User: A lone methionine stands out in this target site, a greasy, flexible side chain in a neighborhood rich in lysine. The target is an XRE family transcriptional regulator from bacteria, and the sequence may be just one domain of it. The binder is an 88-residue minibinder, which serves as the first reference.
Target sequence: MFGDYFKELRKSKDVTQKQIADAIGKSTMLISGIETGKNGPFTEADLESVSEVLSLSEVEKKQLFIEAAKAKGTLPIHLLDYVIKHDEVFCLLEILAQRKLEGTSLTEIVRYAKEIE
Starting binder sequence: SSKEEMLSLIKELLKLVEPEYADKEFENLRDDVEMDPGYSPKDMLQYVIEFMEEYNPEYASELEEAKAKAETDEEYINIVRDLVNLLQ

This is the structural model for those sequences.
């Protein structure tokens, strides 16, 4: 769950819940409730601030946003905006879902997308 | 120590108010206190105030007033002890 993922990430950076709470202007109870699963994940605005407090790399920050969005049953906002602006992406997702492509098949599609033009 | 006494009181408080999450909440607080030497009994009272605001704002308000008058670790601990005794 997001709470366990976030707790491990935070502890790996040697940062307390209180330090995050103080730095982002939120209560320690908010941070604690997120980690226990009592509360839902951070908003993306708070995730930006949290990423700065934790000094996350771009890879770590991207993963943090994905994990939070997955826990909410959605996509990070920038991906959602991209998808809704492009009918072709809806079509692609429908094909992938209907064919139930997984694992290496998806990896090959990702590789092709990186190489296209 | 003052921190150990405050932790023991907060553990009791969490069990009285929020038994479902008490163990996990206590573990998180203890970990924070152990990681930060500067985490004082005053900071632990602030934790209690924030916790109580969620569950009973009247108590949180009274705790804020008491905290404003207190100056020593023993006074901060006594504020929490009095709350625990009240809720038993």
């Amino acid at each position: 769950m997001f709470g366990d993922y976030f707790k491990e990430l935070r502890k790996s950076k040697d940062v307390t819940q209180k330090q995050i709470a103080d730095a982002i202007g939120k209560s320690t109870m908010l941070i604690s409730g997120i980690e226990t699963g009592k509360n839902g994940p951070f908003t993306e605005a708070d995730l930006e601030s949290v990423s700065e407090v934790l000094s996350l790399s771009e890879v770590e920050k991207k993963q943090l946003f994905i994990e939070a969005a997955k826990a909410k049953g959605t996509l990070p906002i920038h991906l959602l905006d991209y998808v809704i602006k492009h009918d072709e992406v809806f079509c692609l997702l429908e094909i992938l879902a209907q064919r139930k492509l997984e694992g290496t098949s998806l990896t090959e599609i990702v590789r092709y997308a990186k190489e296209i033009e | 120590s003052s921190k150990e006494e405050m932790l023991s009181l907060i553990k009791e408080l969490l069990k009285l108010v929020e038994p479902e999450y008490a163990d996990k909440e206590f573990e998180n607080l203890r970990d924070d206190v152990e990681m930060d030497p500067g985490y004082s009994p005053k900071d632990m009272l602030q934790y209690v105030i924030e916790f109580m605001e969620e569950y009973n704002p009247e108590y949180a308000s009274e705790l804020e007033e008491a905290k404003a008058k207190a100056e020593t670790d023993e006074e901060y601990i006594n504020i929490v002890r009095d709350l625990v005794n009240l809720l038993q």
What kind of evidence do we have for each edit?

Expert: Only computed evidence: the structures and the binding effects are both predictions, and nothing here has been measured at the bench. That methionine is the target's Met29. Lys7, Arg10, Lys11, Lys18 and Lys38 make the surrounding surface strongly positive. Each mutant is compared with the reference, which changes only when an edit is carried forward.

User: Start with Glu18→Met, in a binder loop. It trades an acid for a greasy side chain. How does it fare?

Expert: It is expected to reduce affinity, so the reference keeps Glu18. That glutamate packs against the target's Lys38 and forms a salt bridge with it. Met18 has no lasting contact with the target, although the binder's Glu25 now packs on Thr36. The likely reason is charge: methionine cannot pair with a lysine as glutamate does.

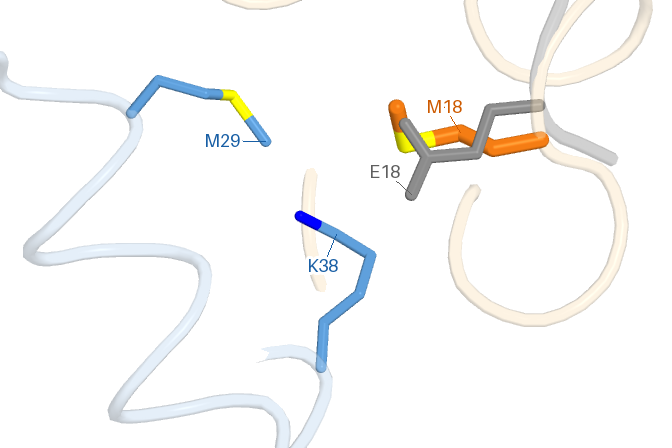
Close-up of Glu18→Met, with the old side chain in gray, the new one in orange, and the target's Met29 and Lys38 in blue. Here and below, any dashes link polar atoms that lie close in one sampled model; a bond that most other predictions lack is treated as absent in the text.

User: Next is Glu25→Arg, on the binder's helix 2. This one reverses the charge.

Expert: The mutant comes out ahead in the prediction, and Arg25 is carried into the reference. Glu25 only grazes Met29, Ser32, Thr36 and Lys38 of the target. Arg25 hydrogen-bonds to Ser32, and the binder's Tyr47 gains packing on Thr28. Arg25 also lies near Lys38, a like charge that should count against it. Perhaps the new polar contact outweighs that repulsion.

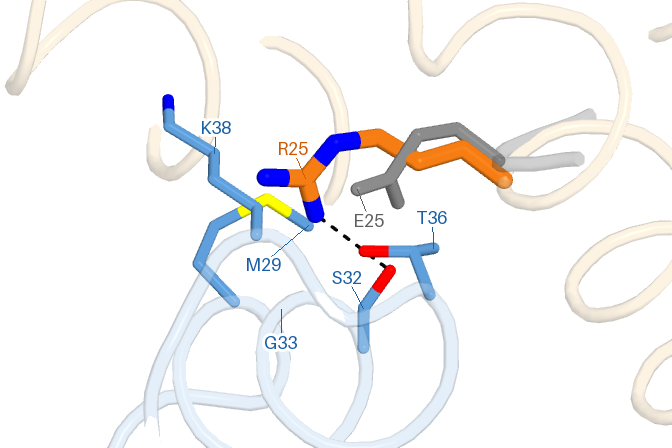
Close-up of Glu25→Arg, with the target's Met29, Ser32, Gly33, Thr36 and Lys38.

User: Further along helix 2, what about Asp32→Leu? The two side chains are not very different in size, but the charge goes.

Expert: This mutant is far less likely to bind, by the model, and Asp32 stays. In the reference, Asp32 forms a salt bridge with the target's Arg10, packs on Thr16 and Gln17, and hydrogen-bonds to the backbone of Gln17 and Lys18. With Leu32, the model cannot place the binder with confidence, so there are no new contacts to interpret. Leucine can neither pair with arginine nor hydrogen-bond through its side chain, which plausibly explains the drop.

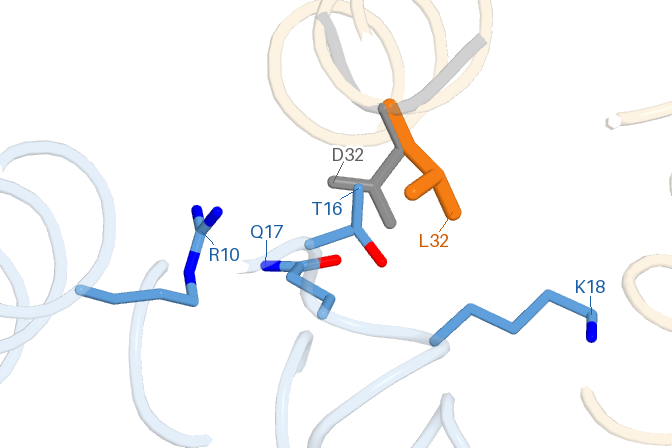
Close-up of Asp32→Leu laid onto the earlier design's pose, with the target's Arg10, Thr16, Gln17 and Lys18.

User: Move to helix 3 and try Glu50→Pro. Proline is usually awkward inside a helix.

Expert: Even so, it is superior by the score, and Pro50 joins Arg25 in the reference. Glu50 hydrogen-bonds to the target's Ser27 and to the backbone of Thr28. Pro50 gives those up and packs on Met29 instead. Elsewhere, Arg25 gains packing on Ser32 and a hydrogen bond to the backbone of Met29, while Glu27 loses its salt bridge with Lys7 and Tyr47 its packing on Met29. A nonpolar side chain suits methionine, which may be part of the gain, but the contacts shift in both directions.

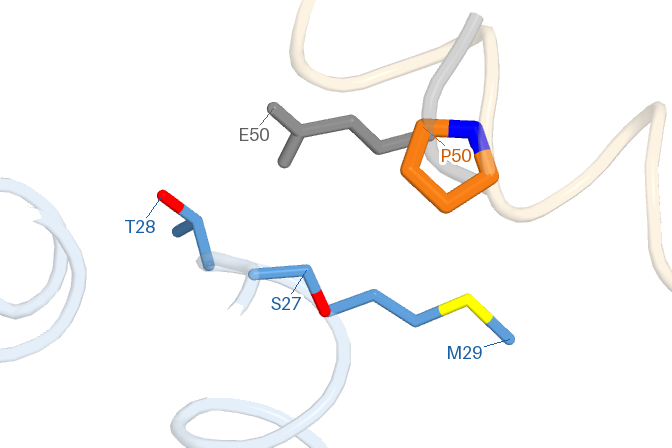
Close-up of Glu50→Pro, with the target's Ser27, Thr28 and Met29.

User: Now that the reference has changed, does Asp32→Leu behave any differently?

Expert: No, it is again expected to hurt badly, and the reference stands. Asp32 makes the same contacts as before, with Arg10, Thr16, Gln17 and Lys18 of the target, and the leucine version again yields no trustworthy placement. Arg25 and Pro50 evidently do not make up for the missing acid.

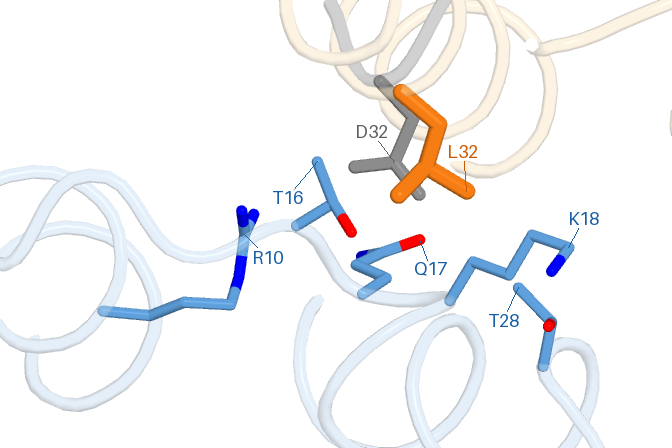
Close-up of Asp32→Leu laid onto the updated reference's pose, with the target's Arg10, Thr16, Gln17, Lys18 and Thr28.

User: Consider Glu54→Val on helix 3, an acid replaced by a compact, greasy side chain.

Expert: It comes out level in the prediction, so Glu54 is kept. In this reference, Glu54 packs on the target's Met29, and Val54 does the same. That shared contact probably explains why the exchange matters so little.

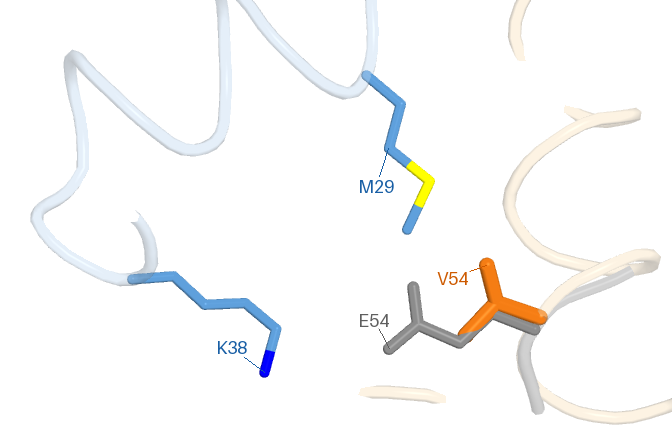
Close-up of Glu54→Val, with the target's Met29 and Lys38.

User: Back to position 32, with Asp32→Thr. Threonine is still polar, just uncharged.

Expert: The mutant is much inferior by the score, and the edit is dropped. Asp32 holds Arg10 by a salt bridge and also reaches the backbone of Gln17 and Lys18. Once threonine replaces it, the predicted complex is no longer reliable. Threonine can still hydrogen-bond, so the result suggests that polarity without a negative charge is not enough here.

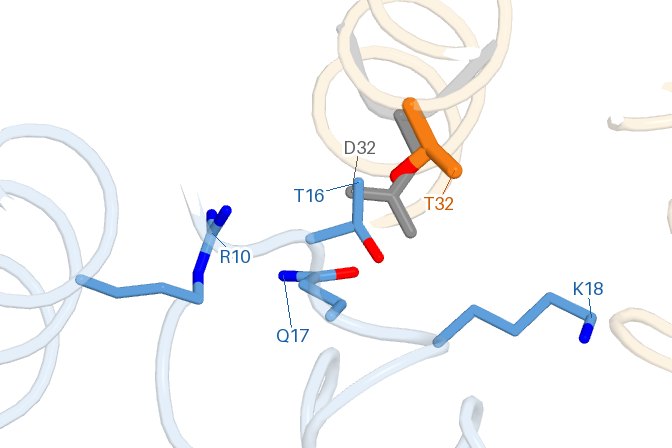
Close-up of Asp32→Thr laid onto the earlier design's pose, with the target's Arg10, Thr16, Gln17 and Lys18.

User: Tyr39 sits in a binder loop. What does Tyr39→Gln do?

Expert: It is expected to reduce affinity severely, and Tyr39 remains. The tyrosine packs on the target's Lys18. With Gln39, the model finds no arrangement it can stand behind. Glutamine is polar and fairly long but has no aromatic ring, and a ring offers a broad face for a lysine side chain to rest against. That may be what is missing.

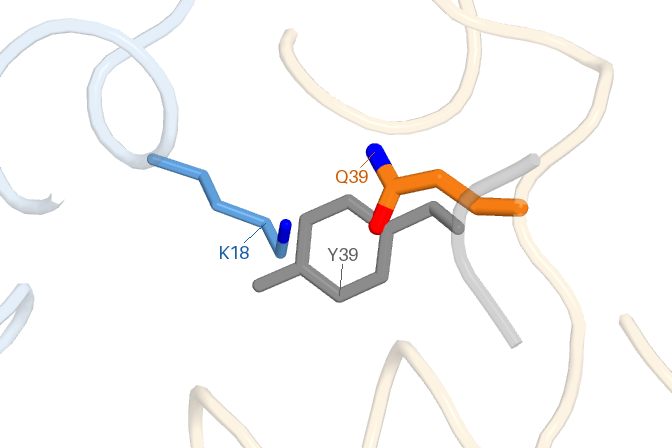
Close-up of Tyr39→Gln, with the target's Lys18.

User: And Tyr21→Lys, on helix 2?

Expert: This one falls far behind in the prediction, so the reference is unchanged. Tyr21 packs on the target's Lys38. The lysine version has no dependable predicted pose. A likely cause is repulsion, since the edit sets one positive charge near another while also removing the ring.

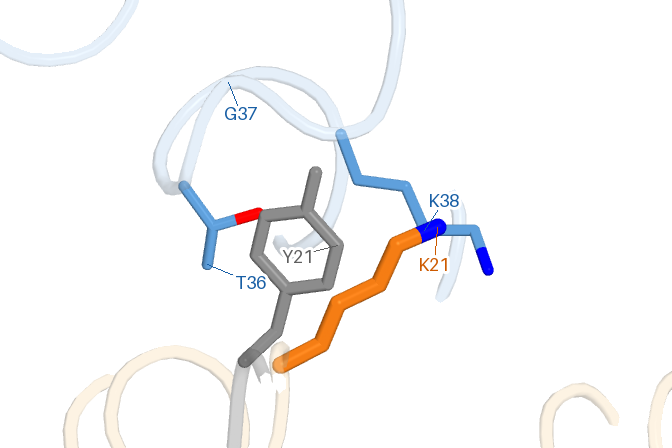
Close-up of Tyr21→Lys laid onto the earlier design's pose, with the target's Thr36, Gly37 and Lys38.

User: Return to the loop for Tyr39→Ser. It keeps a hydroxyl but is much smaller.

Expert: It is far less likely to bind, by the model, and Tyr39 stays again. The packing on the target's Lys18 belongs to the tyrosine, and the serine mutant gives no confident complex in which to look for a substitute. Serine has a hydroxyl but no ring, so, as with glutamine, the loss fits a need for the aromatic group.

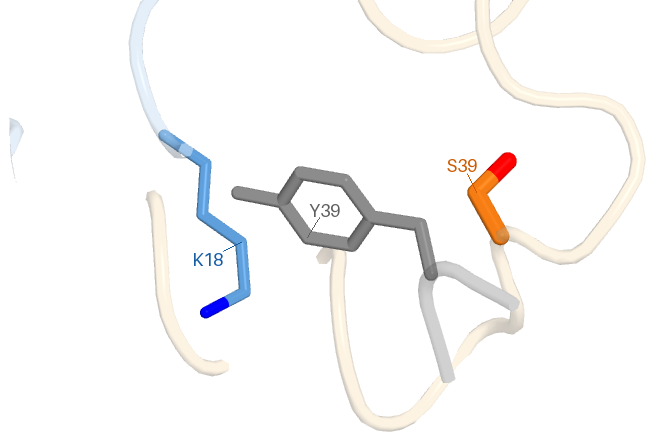
Close-up of Tyr39→Ser, with the target's Lys18.

User: Arg25 came in through an earlier edit. What happens with Arg25→Met?

Expert: Very little: the two are about equal by the score, and the reference retains Arg25. The arginine hydrogen-bonds to Ser32 and to the backbone of Met29, and packs on Ser32. Met25 loses the hydrogen bonds but packs on Ser32 and Lys38, while the binder's Tyr55 loses its hydrogen bond to Lys38. Methionine's greasy contact may roughly make up for the lost polar ones, so a positive charge does not look essential here.

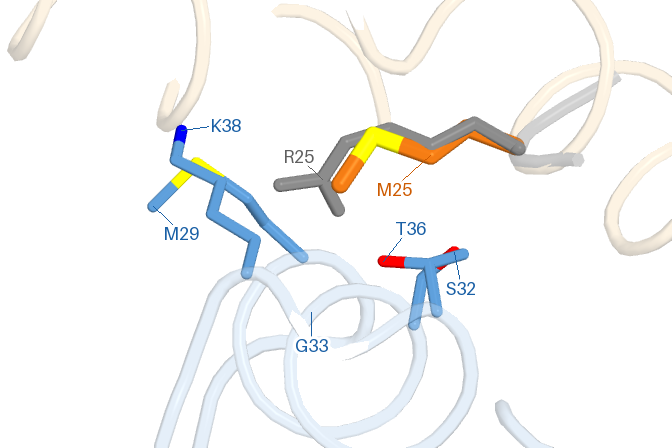
Close-up of Arg25→Met, with the target's Met29, Ser32, Gly33, Thr36 and Lys38.

User: Then Asn28→Gly on helix 2, which removes the side chain altogether. Glycine also tends to loosen helices.

Expert: The edit is expected to enhance affinity, and Gly28 is carried forward beside Arg25 and Pro50. Asn28 hydrogen-bonds to the target's Lys7 and packs on Gln17, whereas Gly28 makes only marginal contact with Gln17. At the same time, the binder's Glu27 regains a salt bridge with Lys7. Exchanging a neutral partner for a charged one could account for the gain.

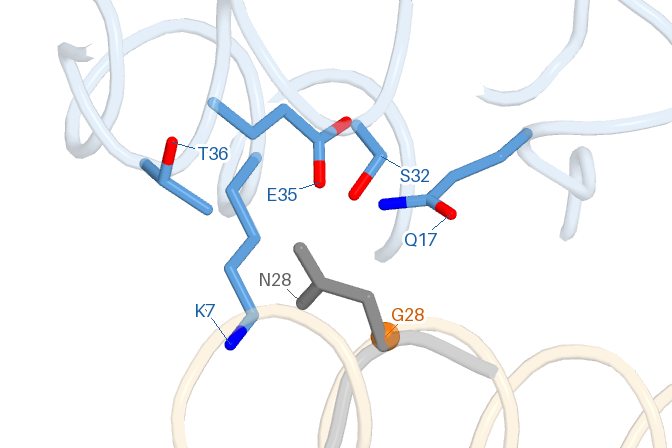
Close-up of Asn28→Gly, with the target's Lys7, Gln17, Ser32, Glu35 and Thr36.

User: With glycine in place, what about filling the space with Gly28→Arg?

Expert: That is expected to hurt a great deal, so Gly28 stays. The glycine barely meets Gln17, and the arginine mutant has no pose the model trusts. Arginine is both bulky and positive, a poor match for a close surface that already carries Lys7 and Arg10. Size and charge change together here, so their effects can't be separated.

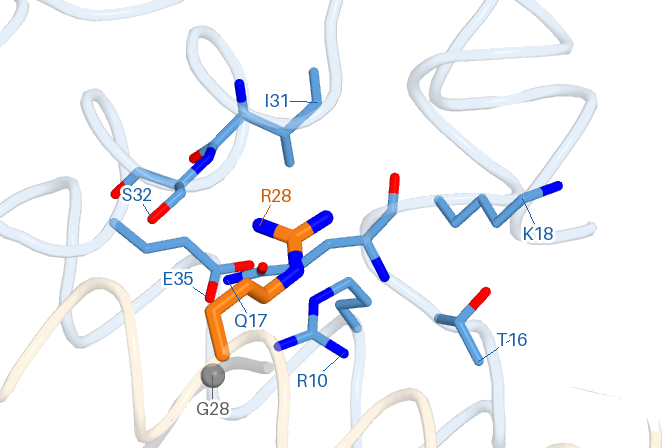
Close-up of Gly28→Arg laid onto the earlier design's pose, with the target's Arg10, Thr16, Gln17, Lys18, Ile31, Ser32 and Glu35.

User: Try position 32 once more, with Asp32→Pro.

Expert: It ranks far behind the reference in the prediction, and Asp32 is retained. The aspartate's salt bridge with Arg10 and its hydrogen bonds to the backbone of Gln17 and Lys18 have no proline equivalent, and the modelled complex loses its reliability. The missing charge is again a likely cause, though proline may also disturb helix 2.

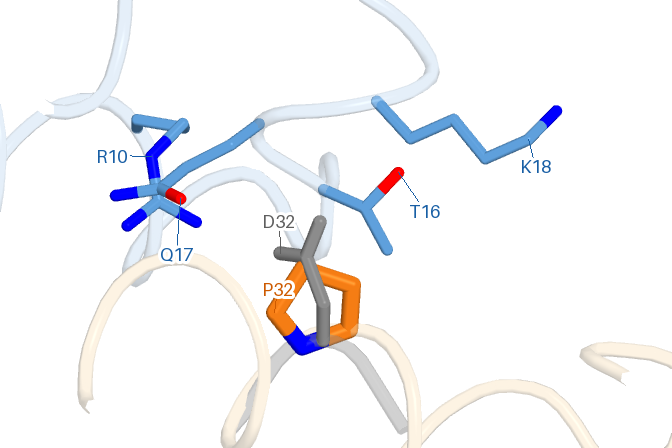
Close-up of Asp32→Pro laid onto the earlier design's pose, with the target's Arg10, Thr16, Gln17 and Lys18.

User: What about Tyr21→Phe, which keeps the ring and drops only the hydroxyl?

Expert: It makes no real difference to predicted affinity, and Tyr21 is kept. Tyrosine packs on the target's Thr36 and Lys38, and phenylalanine still packs on Lys38. The ring therefore seems to matter more than the hydroxyl, which also fits the poor showing of lysine here.

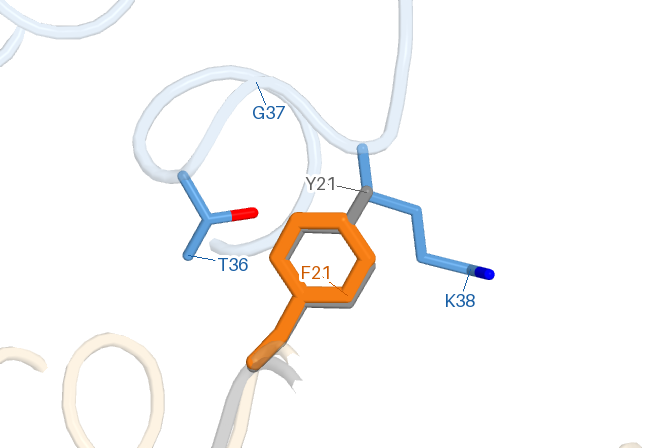
Close-up of Tyr21→Phe, with the target's Thr36, Gly37 and Lys38.

User: Does an aromatic ring work at position 32, as in Asp32→Tyr?

Expert: No, the mutant is heavily inferior by the score, and the reference keeps its aspartate. Asp32 still bridges to Arg10, packs on Thr16 and Gln17, and hydrogen-bonds to the backbone of Gln17 and Lys18. Tyr32 leaves the model without a credible pose. Tyrosine is much larger and lacks the negative charge, so either difference could contribute.

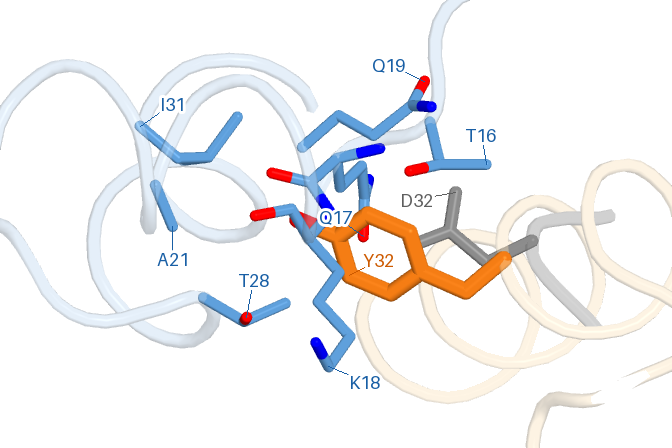
Close-up of Asp32→Tyr laid onto the earlier design's pose, with the target's Thr16, Gln17, Lys18, Gln19, Ala21, Thr28 and Ile31.

User: And Glu27→Leu, also on helix 2?

Expert: It is expected to reduce affinity greatly, so Glu27 stays. The glutamate forms a salt bridge with the target's Lys7, while Leu27 has no stable contact with the target. Glu54 gains a salt bridge with Lys38, but Tyr55 loses its hydrogen bond there. Losing the charge pair is a reasonable explanation, though perhaps a partial one: the Glu50→Pro mutant also lacked this bridge and still moved ahead.

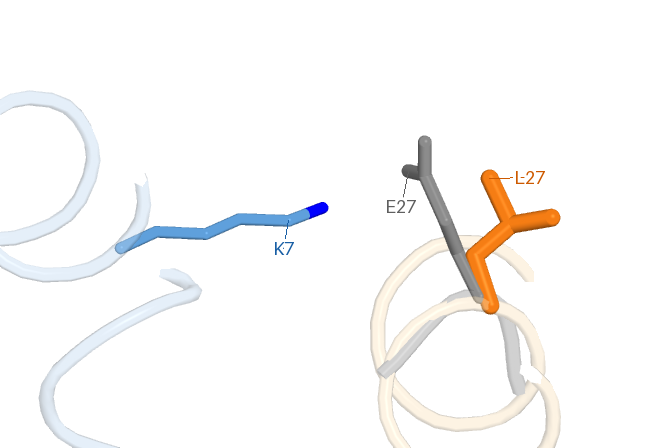
Close-up of Glu27→Leu, with the target's Lys7.

User: Which design is best overall, and how does it compare with the start?

Expert: The best is the reference carrying Glu25→Arg, Glu50→Pro and Asn28→Gly. It is predicted to be far better than the starting design, and its modelled interface is confident.
Final binder sequence: SSKEEMLSLIKELLKLVEPEYADKRFEGLRDDVEMDPGYSPKDMLQYVIPFMEEYNPEYASELEEAKAKAETDEEYINIVRDLVNLLQ

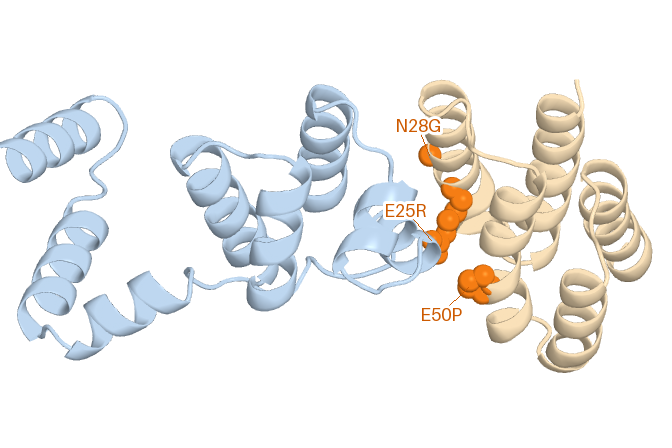
The whole final complex, with the target in pale blue, the binder in pale orange, and the side chains that differ from the start as orange spheres.

User: So what does this target want from a binder?

Expert: Above all, the predictions favor negative charge placed against its positive patches. Asp32 is the clearest case: it meets Arg10 and the backbone of Gln17 and Lys18, and leucine, threonine, proline and tyrosine all fall far behind there. Glu27 facing Lys7 and Glu18 facing Lys38 also look valuable, with the larger predicted loss at 27. Asp31, which pairs with Lys11, fits the pattern but is untested.

Next come aromatic rings beside lysines. Tyr39 on Lys18 does not tolerate glutamine or serine. At position 21, near Lys38, tyrosine and phenylalanine do equally well, while lysine does badly.

Around Met29, greasy contact is welcome. Proline is favored over glutamate at position 50, while glutamate and valine are equivalent at 54. At 25, arginine is favored over glutamate, and methionine matches arginine, so packing on Ser32 may matter more than charge.

Position 28 favors glycine over asparagine, and arginine is strongly disfavored. Met35, packed on Asp14, Val15 and Thr16, is part of the interface but untested.

What to avoid, then, is replacing the acids at 18, 27 or 32 with uncharged residues, removing the ring at 21 or 39, or putting a bulky positive side chain at 28. All of this is what the model favors, and whether any of these designs truly binds remains unknown.